Nanobody variants against a bacterial DUF2188 domain-containing protein

Target sequence: MSKNIHITPREKGWAVKIEGNQKASKVLPTQQEAIEAGRQKAKDNHSELLIHSKDGKINRRDSFGNDNFPPRG

Starting nanobody, numbered sequentially along the chain: QVQLVESGGGMVQPGGSLRLSCAASGFTGNVLFDSWVRRAPGKGPEWVSVISYDGSFISYADSVEGRFTISRDNAKNTLYLQMNSLKPEDTALYYCARFEQRGRDSSRYWGQGTQVTVSS

Modelled complex:
């Protein structure tokens, strides 16, 4: 299975984590910076980028894997 | 038809433990991850923990790491939160949530919540 990439909130900043790894690959100051870094990793893995919000209400999926939808941009 | 039902909340003294459960039913899509989110009195929602469907990814908010453990039993379609060393600031309504993918669309579903009250 492709390993998805998670962007999770931290007390200070945002962690970029790969499924199966216990440690974050990076912790970045802003969500947008973490998303940009995570997007590249998801592209390289042909997997999903899963973005978690601090309040749990707004989560996003950017797909770079096996789904049939056109890729972003 | 989809349903998430939390249970296991209650009143405990500081230092105590509780185990929350979330039973899921009616879901037919691809589960990406499940999570626990809490809402303390007078506060907005706070993300607590997340687990991917196969369990290969687990993460916690800094405020609960080391004290709370998220787990799942896919055979029973049930999500758990073991809460140890409880503090008064853990007092909140605890919701489970499911992020599901159906084709190109994704949706987030919530349960009704279970109350956890930590006071002496």
């Amino acid at each position: 299975m492709s390993k998805n990439i998670h962007i999770t909130p931290r007390e200070k900043g945002w962690a970029v984590k790969i499924e199966g790894n216990q440690k974050a690959s990076k912790v970045l100051p802003t969500q947008q910076e973490a998303i940009e870094a995570g997007r590249q990793k998801a592209k390289d893995n042909h997997s999903e980028l899963l973005i978690h919000s601090k309040d749990g209400k707004i989560n996003r999926r950017d797909s770079f894997g096996n789904d049939n939808f056109p890729p972003r941009g | 038809q989809v349903q998430l039902v939390e249970s296991g909340g209650g009143m405990v003294q500081p230092g105590g433990s509780l185990r929350l459960s979330c039973a899921a039913s009616g879901f037919t899509g691809n589960v990406l991850f499940d999570s626990w989110v809490r809402r303390a009195p007078g506060k907005g929602p706070e993300w607590v923990s997340v687990i991917s469907y196969d369990g290969s990814f687990i993460s916690y908010a800094d405020s609960v790491e080391g004290r709370f453990t998220i787990s799942r039993d896919n055979a029973k379609n049930t999500l758990y939160l073991q809460m140890n060393s409880l503090k008064p600031e853990d007092t909140a309504l605890y919701y489970c949530a499911r992020f599901e993918q159906r084709g190109r669309d994704s949706s987030r579903y919530w349960g009704q919540g279970t109350q956890v009250t930590v006071s002496s």

Nothing here is measured in an assay: all structures and all effects on binding are a model's predictions.

1. Problem: Does swapping the binder's serine 52 to lysine strengthen or weaken the predicted complex? Solution: It weakens it, so the starting design remains the parent, the best design so far and the basis of the next mutant. Ser52, in CDR2, only grazes the target's Glu19. Lysine might seem a natural partner for that acid, but the mutant cannot be placed reliably on the target. The position may lack room for a long side chain.

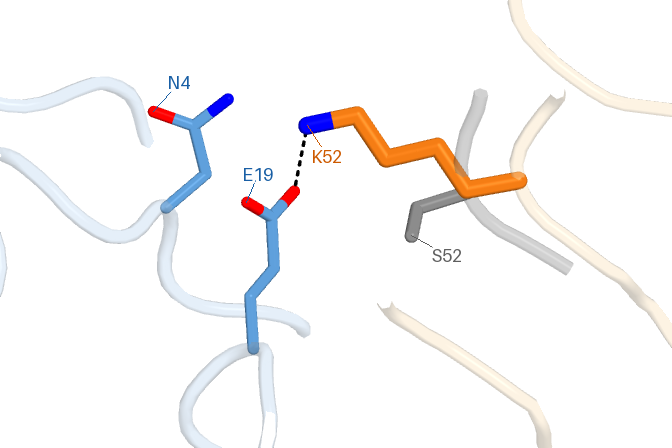
Serine 52 to lysine beside target Asn4 and Glu19, with the old side chain gray, the new one orange and target residues blue. Here and below, any dashes link polar atoms that lie close in one sampled model; the text counts only contacts that most of the models share.

2. Problem: After swapping isoleucine 58 to tyrosine and arginine 108 to glutamine, does predicted binding go down? Solution: No, it goes up, and both swaps enter the parent. In CDR2, Ile58 only brushes target Lys17, whereas Tyr58 rests against target Gln22. In CDR3, Gln108 keeps arginine's hydrogen bond to the backbone of target Gly56, adds another to that of target Ile58, and packs there instead of on Asn59. Binder Arg104 loses its backbone bond to target Arg61. Either swap could account for the gain.

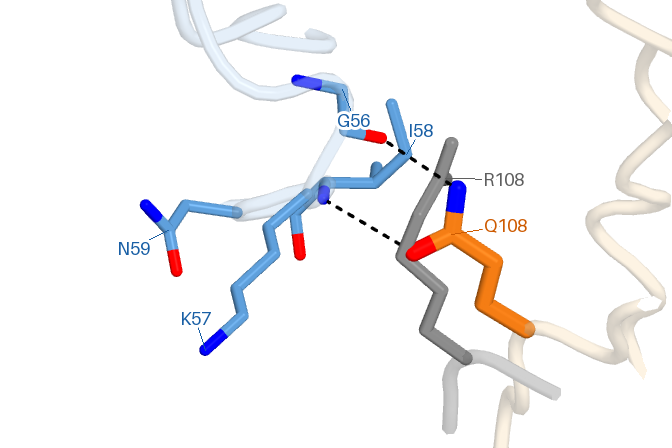
Arginine 108 to glutamine, with target Gly56, Lys57, Ile58 and Asn59.

3. Problem: Should valine 50 to tryptophan with phenylalanine 57 to tyrosine count as a predicted gain of binding? Solution: No, the predicted loss is large, and the parent stays. Both sit in CDR2, where Val50 lies against target His52 and Phe57 against target His6, Lys17 and Glu19. The mutant has no dependable bound arrangement. Crowding is a plausible cause, though neither swap can be blamed alone.

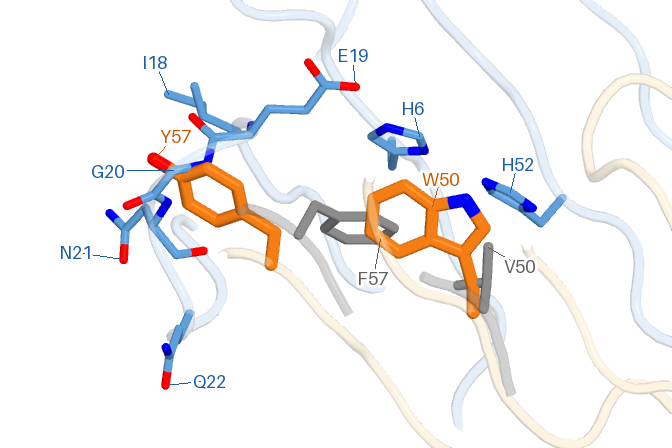
Valine 50 to tryptophan and phenylalanine 57 to tyrosine, laid onto the parent's pose near target His6, Glu19 and His52.

4. Problem: Does glutamine 101 to lysine strengthen or weaken the modelled complex? Solution: It strengthens it, and this mutant becomes the parent. Gln101, in CDR3, has no lasting partner on the target, while Lys101 forms a salt bridge with target Glu48. The gain likely comes from putting a positive charge within reach of that acid.

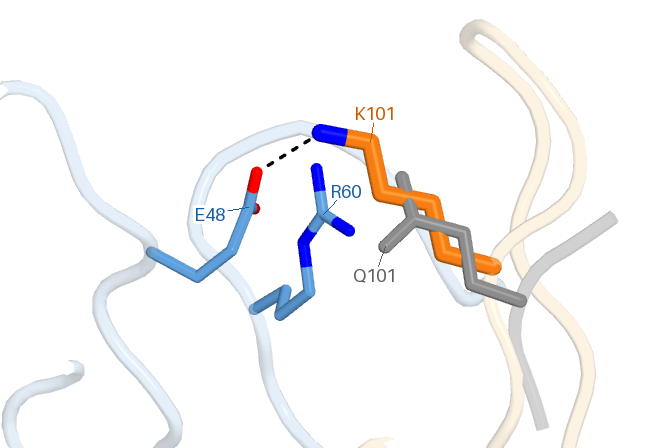
Glutamine 101 to lysine, with target Glu48 and Arg60.

5. Problem: With phenylalanine 33 to lysine and glutamine 108 to methionine, does predicted binding fall? Solution: Yes, steeply, and neither swap is kept. Phe33, in CDR1, covers target His6, Leu50, His52 and Ile58, and binder Gln108 hydrogen-bonds to the target's backbone. The mutant's placement is too uncertain to read contacts from. Chemistry suggests two possible costs: lysine brings a charge to a largely nonpolar patch, and methionine cannot donate glutamine's side-chain hydrogen bonds.

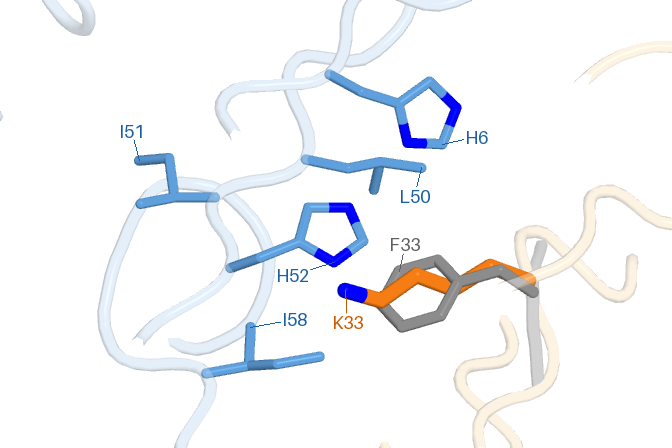
Phenylalanine 33 to lysine, with target His6, Leu50, His52 and Ile58.

6. Problem: Is serine 56 to glycine with serine 59 to asparagine a gain-of-binding mutant? Solution: No, it is predicted to lose binding, and the parent stands. In CDR2, Gly56 preserves the backbone-to-backbone bond with target Gly20. Asn59 hydrogen-bonds to target Thr8, which serine hardly reaches, and leans on target Lys17. Framework Trp47 loses its packing on target Lys54, but the contacts do not clearly explain the result.

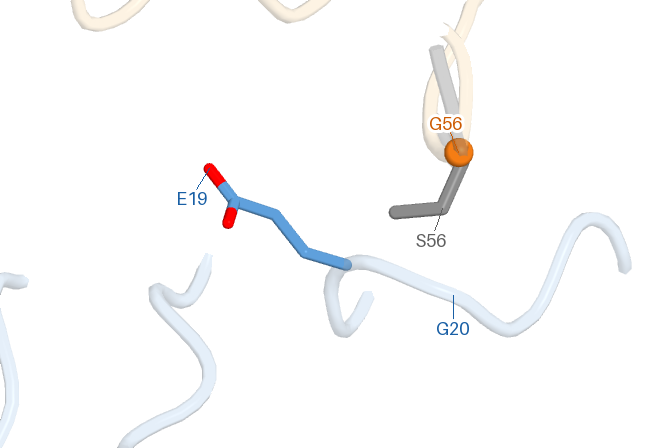
Serine 56 to glycine, with target Glu19 and Gly20.

7. Problem: Does phenylalanine 99 to histidine make the predicted complex stronger or weaker? Solution: Weaker, so the parent keeps Phe99. This CDR3 ring sits against target Leu50 and Ile58, and histidine retains only the Ile58 contact. A smaller, more polar ring probably covers these hydrophobic strand residues less well.

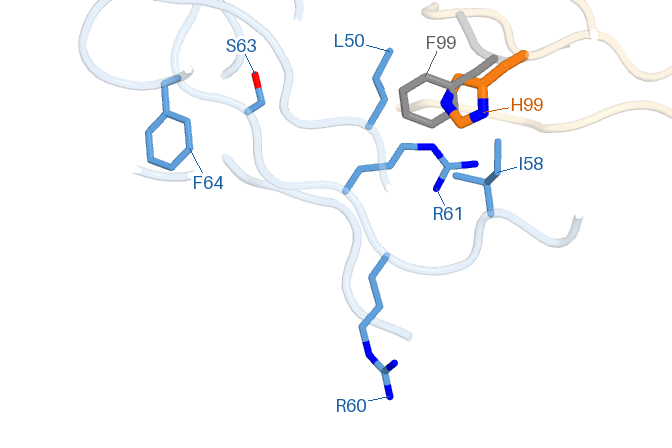
Phenylalanine 99 to histidine, with target residues including Leu50, Ile58 and Arg60.

8. Problem: After lysine 101 to arginine and glutamine 108 to glutamate, does computed binding drop? Solution: Yes, it drops, and the parent is unchanged. Arg101 still pairs with target Glu48 but lies near the like charge of target Arg61. Glu108 holds on to target Ile58 but loses the bond to the backbone of target Gly56, perhaps because a carboxylate cannot donate a hydrogen bond as an amide can. Either change could be responsible.

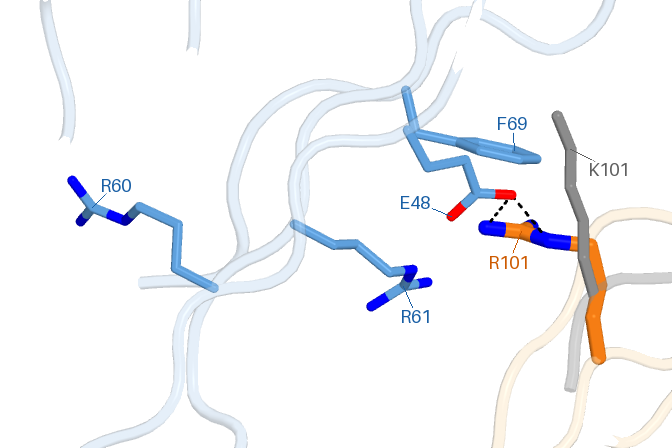
Lysine 101 to arginine, with target Glu48, Arg60, Arg61 and Phe69.

9. Problem: Should phenylalanine 33 to valine be considered a gain-of-binding swap? Solution: Yes, the predicted gain is large, and Val33 joins the parent. Where phenylalanine spans target His6, Leu50, His52 and Ile58, valine touches only Leu50. Binder Trp47 also gives up packing on target Lys54 and Gly56. CDR3, however, gains contact with target Arg60: Lys101 lies against it despite their like charges, and Gly103 bonds to it through the backbone. A nonpolar side chain less bulky than the ring may let the binder settle better.

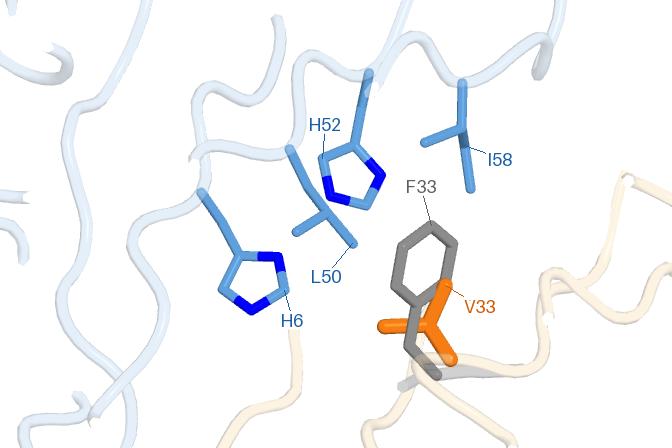
Phenylalanine 33 to valine, with target His6, Leu50, His52 and Ile58.

10. Problem: Does arginine 104 to tyrosine strengthen or weaken the modelled complex? Solution: It does neither to any clear degree, and the parent keeps Arg104. Either residue at this CDR3 position hydrogen-bonds to target Arg60 through its own backbone, which probably explains why such different side chains fare alike.

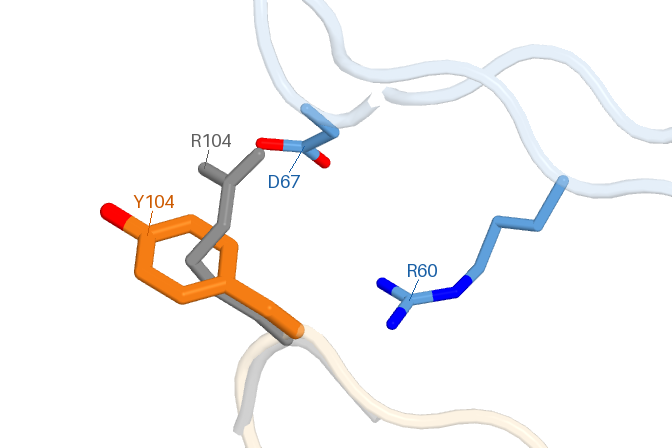
Arginine 104 to tyrosine, with the parent laid onto the mutant's pose near target Arg60 and Asp67.

11. Problem: Does predicted binding go down after phenylalanine 99 to aspartate? Solution: Yes, by a wide margin, and the swap is dropped. Phe99 now contacts target Leu50, Ile58 and Arg60, while Asp99 reaches only Ile58. Binder Leu32 picks up contact with target Arg60, but Gly103 loses its bond to that residue, and binder Gln108 its bond to target Ile58. A short, charged side chain seems a poor cover for this hydrophobic surface.

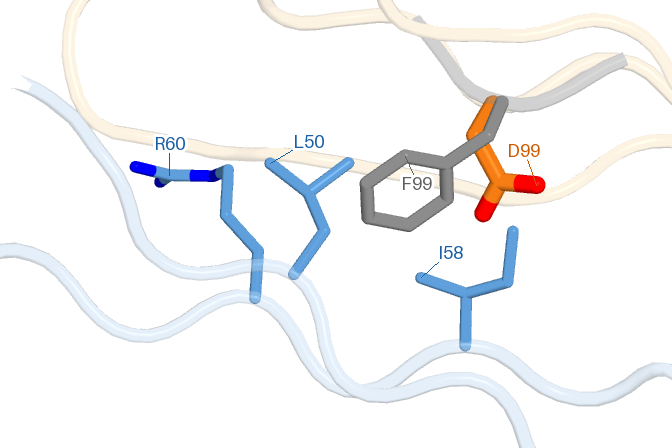
Phenylalanine 99 to aspartate, with target Leu50, Ile58 and Arg60.

12. Problem: Does tyrosine 58 to serine with serine 59 to glutamine qualify as a gain of binding? Solution: No, it is predicted to lose binding, and the parent stays. Tyr58 skims target Lys17 and Gln22, and Ser58 makes no stable contact. Gln59 packs against target Thr8 and hydrogen-bonds to it, replacing serine's faint touch, while binder Trp47 gains contact with target Gly56. These contacts leave the loss unexplained.

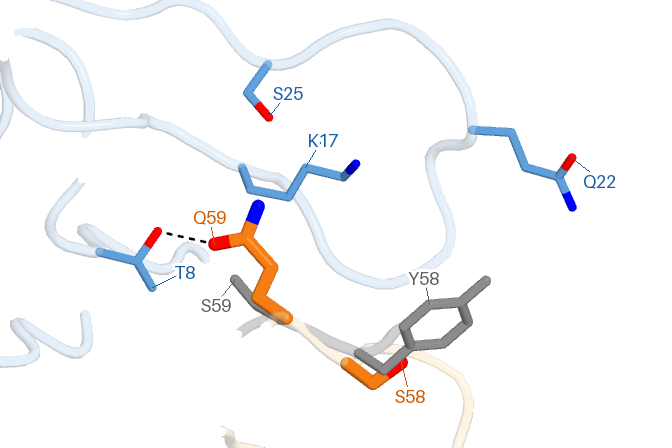
Tyrosine 58 to serine and serine 59 to glutamine, with target Thr8, Lys17, Gln22 and Ser25.

13. Problem: Does valine 50 to glutamine strengthen or weaken the predicted complex? Solution: It weakens it greatly, so Val50 remains. Glutamine keeps valine's packing on target His52 and adds a hydrogen bond to it, and binder Val33 and Trp47 gain contacts too. Nothing in these contacts accounts for the loss. One possibility is that the site suits a compact nonpolar group, and the new bond cannot repay the cost of taking an amide out of water.

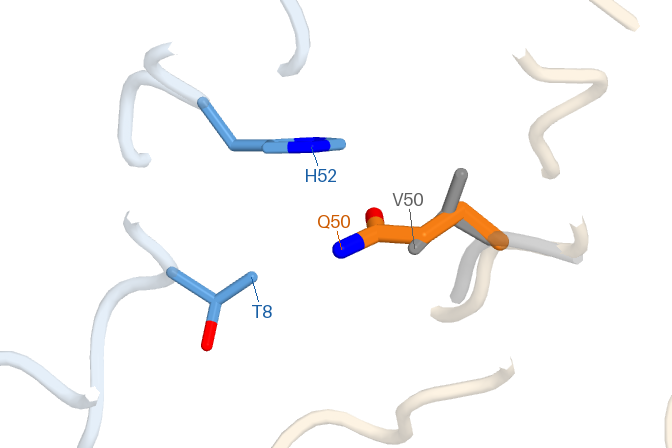
Valine 50 to glutamine, with target Thr8 and His52.

14. Problem: After serine 52 to phenylalanine, does modelled binding decline? Solution: Yes, sharply, and the parent keeps Ser52. The ring presses on target His6 and Glu19, where serine scarcely meets Glu19. Binder Val33 and Trp47 gain contacts, but binder Leu32 comes away from target Leu50. As with lysine here, extra bulk may disturb the fit of the surrounding loops.

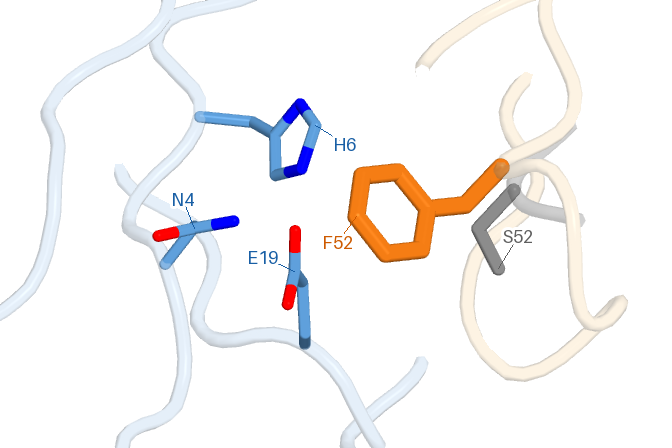
Serine 52 to phenylalanine, with target Asn4, His6 and Glu19.

15. Problem: Should serine 59 to arginine count as a gain-of-binding swap? Solution: No, it brings a large predicted loss and is not kept. Ser59 lightly touches target Thr8 and Lys17, whereas Arg59 lies against Lys17, setting positive charge beside positive charge. Repulsion, perhaps together with bulk, likely outweighs the new contact between binder Trp47 and target Gly56.

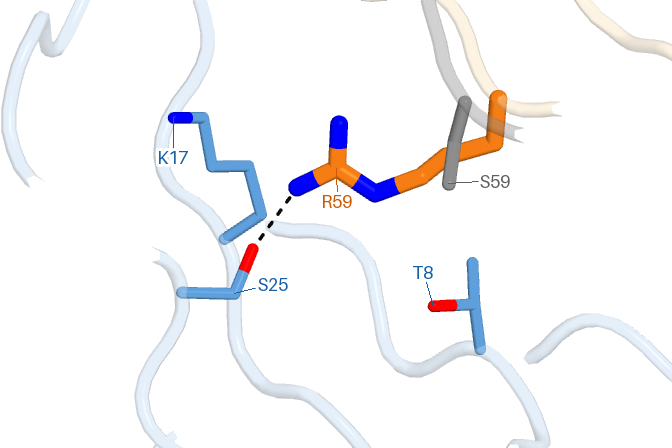
Serine 59 to arginine, with target Thr8, Lys17 and Ser25.

16. Problem: Does valine 33 to leucine make the computed complex stronger or weaker? Solution: It stays about level, and Val33 remains in the parent. Leucine keeps the contact with target Leu50 and extends to His6 and Ile58. Binder Phe57 gains target His52, while binder Leu32 loses target Leu50. The position appears to accept either aliphatic side chain, with no benefit from the longer reach.

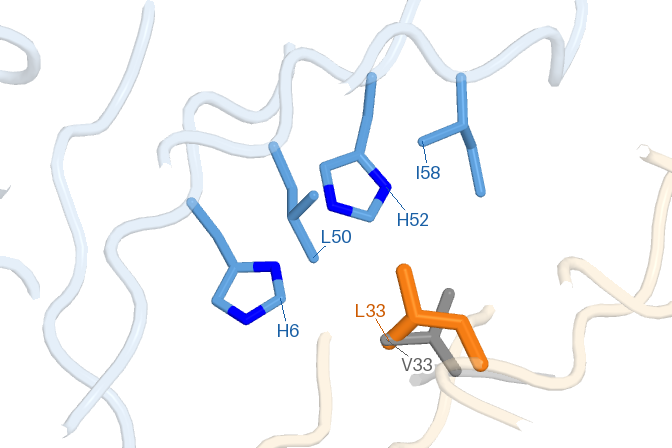
Valine 33 to leucine, with target His6, Leu50, His52 and Ile58.

17. Problem: Is predicted binding lower after serine 56 to histidine? Solution: Yes, it is lower, and the parent stands. The backbone of Ser56 hydrogen-bonds to the backbone of target Gly20, but His56 only grazes that loop residue. Binder Trp47 gains contact with target Gly56. The larger side chain may keep the two backbones from meeting closely.

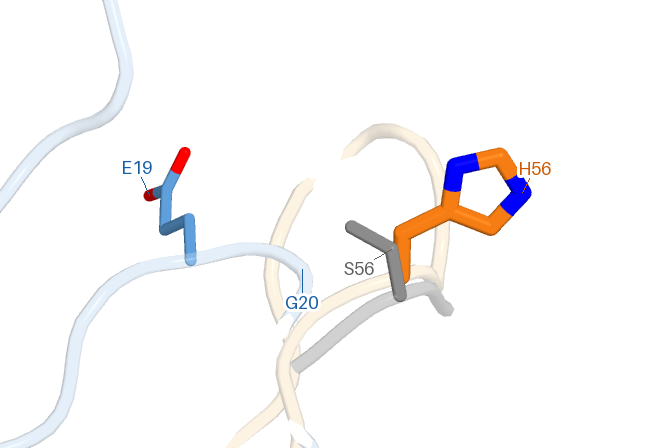
Serine 56 to histidine, with target Glu19 and Gly20.

18. Problem: Is glycine 103 to arginine a gain-of-binding swap? Solution: No, it is predicted to be roughly neutral, and Gly103 stays. This CDR3 position loses its backbone bond to target Arg60, and arginine finds no steady partner, while binder Trp47 picks up target Gly56. The lost bond may be worth little, or its loss may be offset.

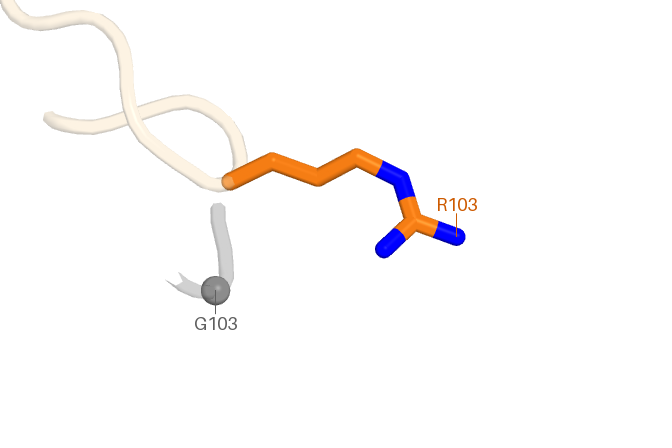
Glycine 103 to arginine, with no target residue near enough to be drawn.

19. Problem: Do valine 33 to histidine and glutamine 108 to tyrosine strengthen or weaken the predicted complex? Solution: They weaken it severely, and neither is kept. His33 leaves target Leu50 for His52 and a hydrogen bond to Asn59. Tyr108 still bonds to target Gly56 but trades target Ile58 for contacts along Gly56, Lys57 and Asn59. Binder Phe99 also shifts to target Asn59, abandoning Leu50 and Ile58. Uncovering that hydrophobic pair is a likely cost, though it cannot be assigned to one swap.

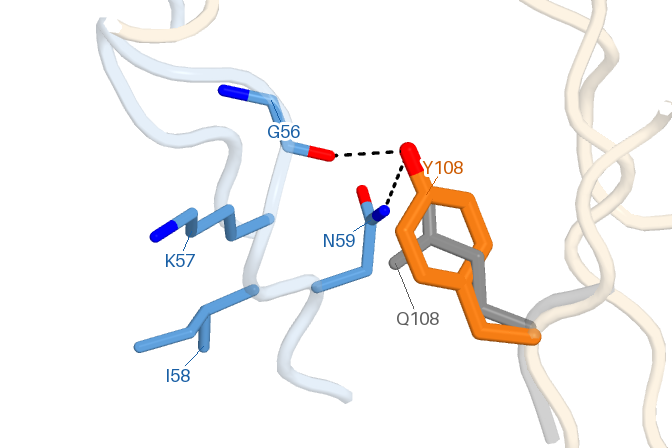
Glutamine 108 to tyrosine, with the parent laid onto the mutant's pose near target Gly56, Lys57, Ile58 and Asn59.

The best design in the series is mutant 9, which has a confidently modelled interface and is predicted to bind far better than the start. It carries isoleucine 58 to tyrosine, arginine 108 to glutamine, glutamine 101 to lysine and phenylalanine 33 to valine.

Its sequence is: QVQLVESGGGMVQPGGSLRLSCAASGFTGNVLVDSWVRRAPGKGPEWVSVISYDGSFYSYADSVEGRFTISRDNAKNTLYLQMNSLKPEDTALYYCARFEKRGRDSSQYWGQGTQVTVSS

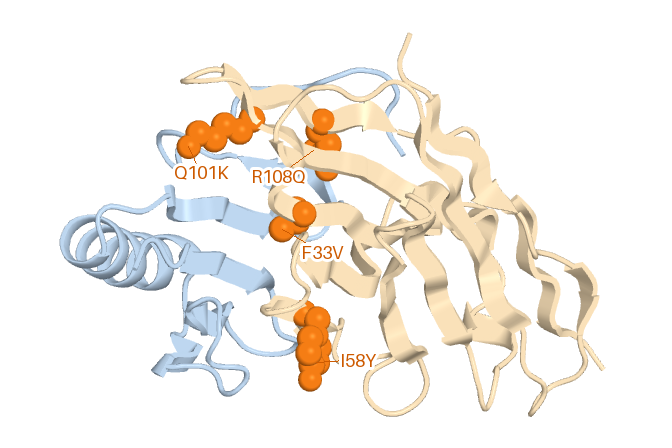
The whole final complex, with the target pale blue, the binder pale orange and the side chains that differ from the start as orange spheres.

The predictions favor a binder that covers the target's Leu50, His52 and Ile58 with nonpolar side chains of suitable size: phenylalanine at binder position 99, valine or leucine at 33, and valine at 50. Beside this core they favor Lys101, paired with target Glu48. Binder Gln108 fits the backbone of target Gly56 and Ile58, although its predicted benefit is seen only together with binder Tyr58. In CDR2, serine fares best among the residues tried at 52, 56 and 59.

The modelled interface also rests on binder Phe57 against target His6, Lys17 and Glu19, binder Trp47 against target Thr8 and Pro9, and a salt bridge from binder Asp62 to target Arg10, though no mutant isolates their worth. Binder positions 103 and 104 meet target Arg60 through their backbones and tolerate the swaps tried.

In the binder, the predictions argue against polar or charged replacements at 99, glutamine at 50, an aromatic ring at 33, bulk at 52 or 56, and a positive charge at 59 next to target Lys17. Added contacts alone are a poor guide, since several mutants gain packing or hydrogen bonds and are still predicted to bind less well.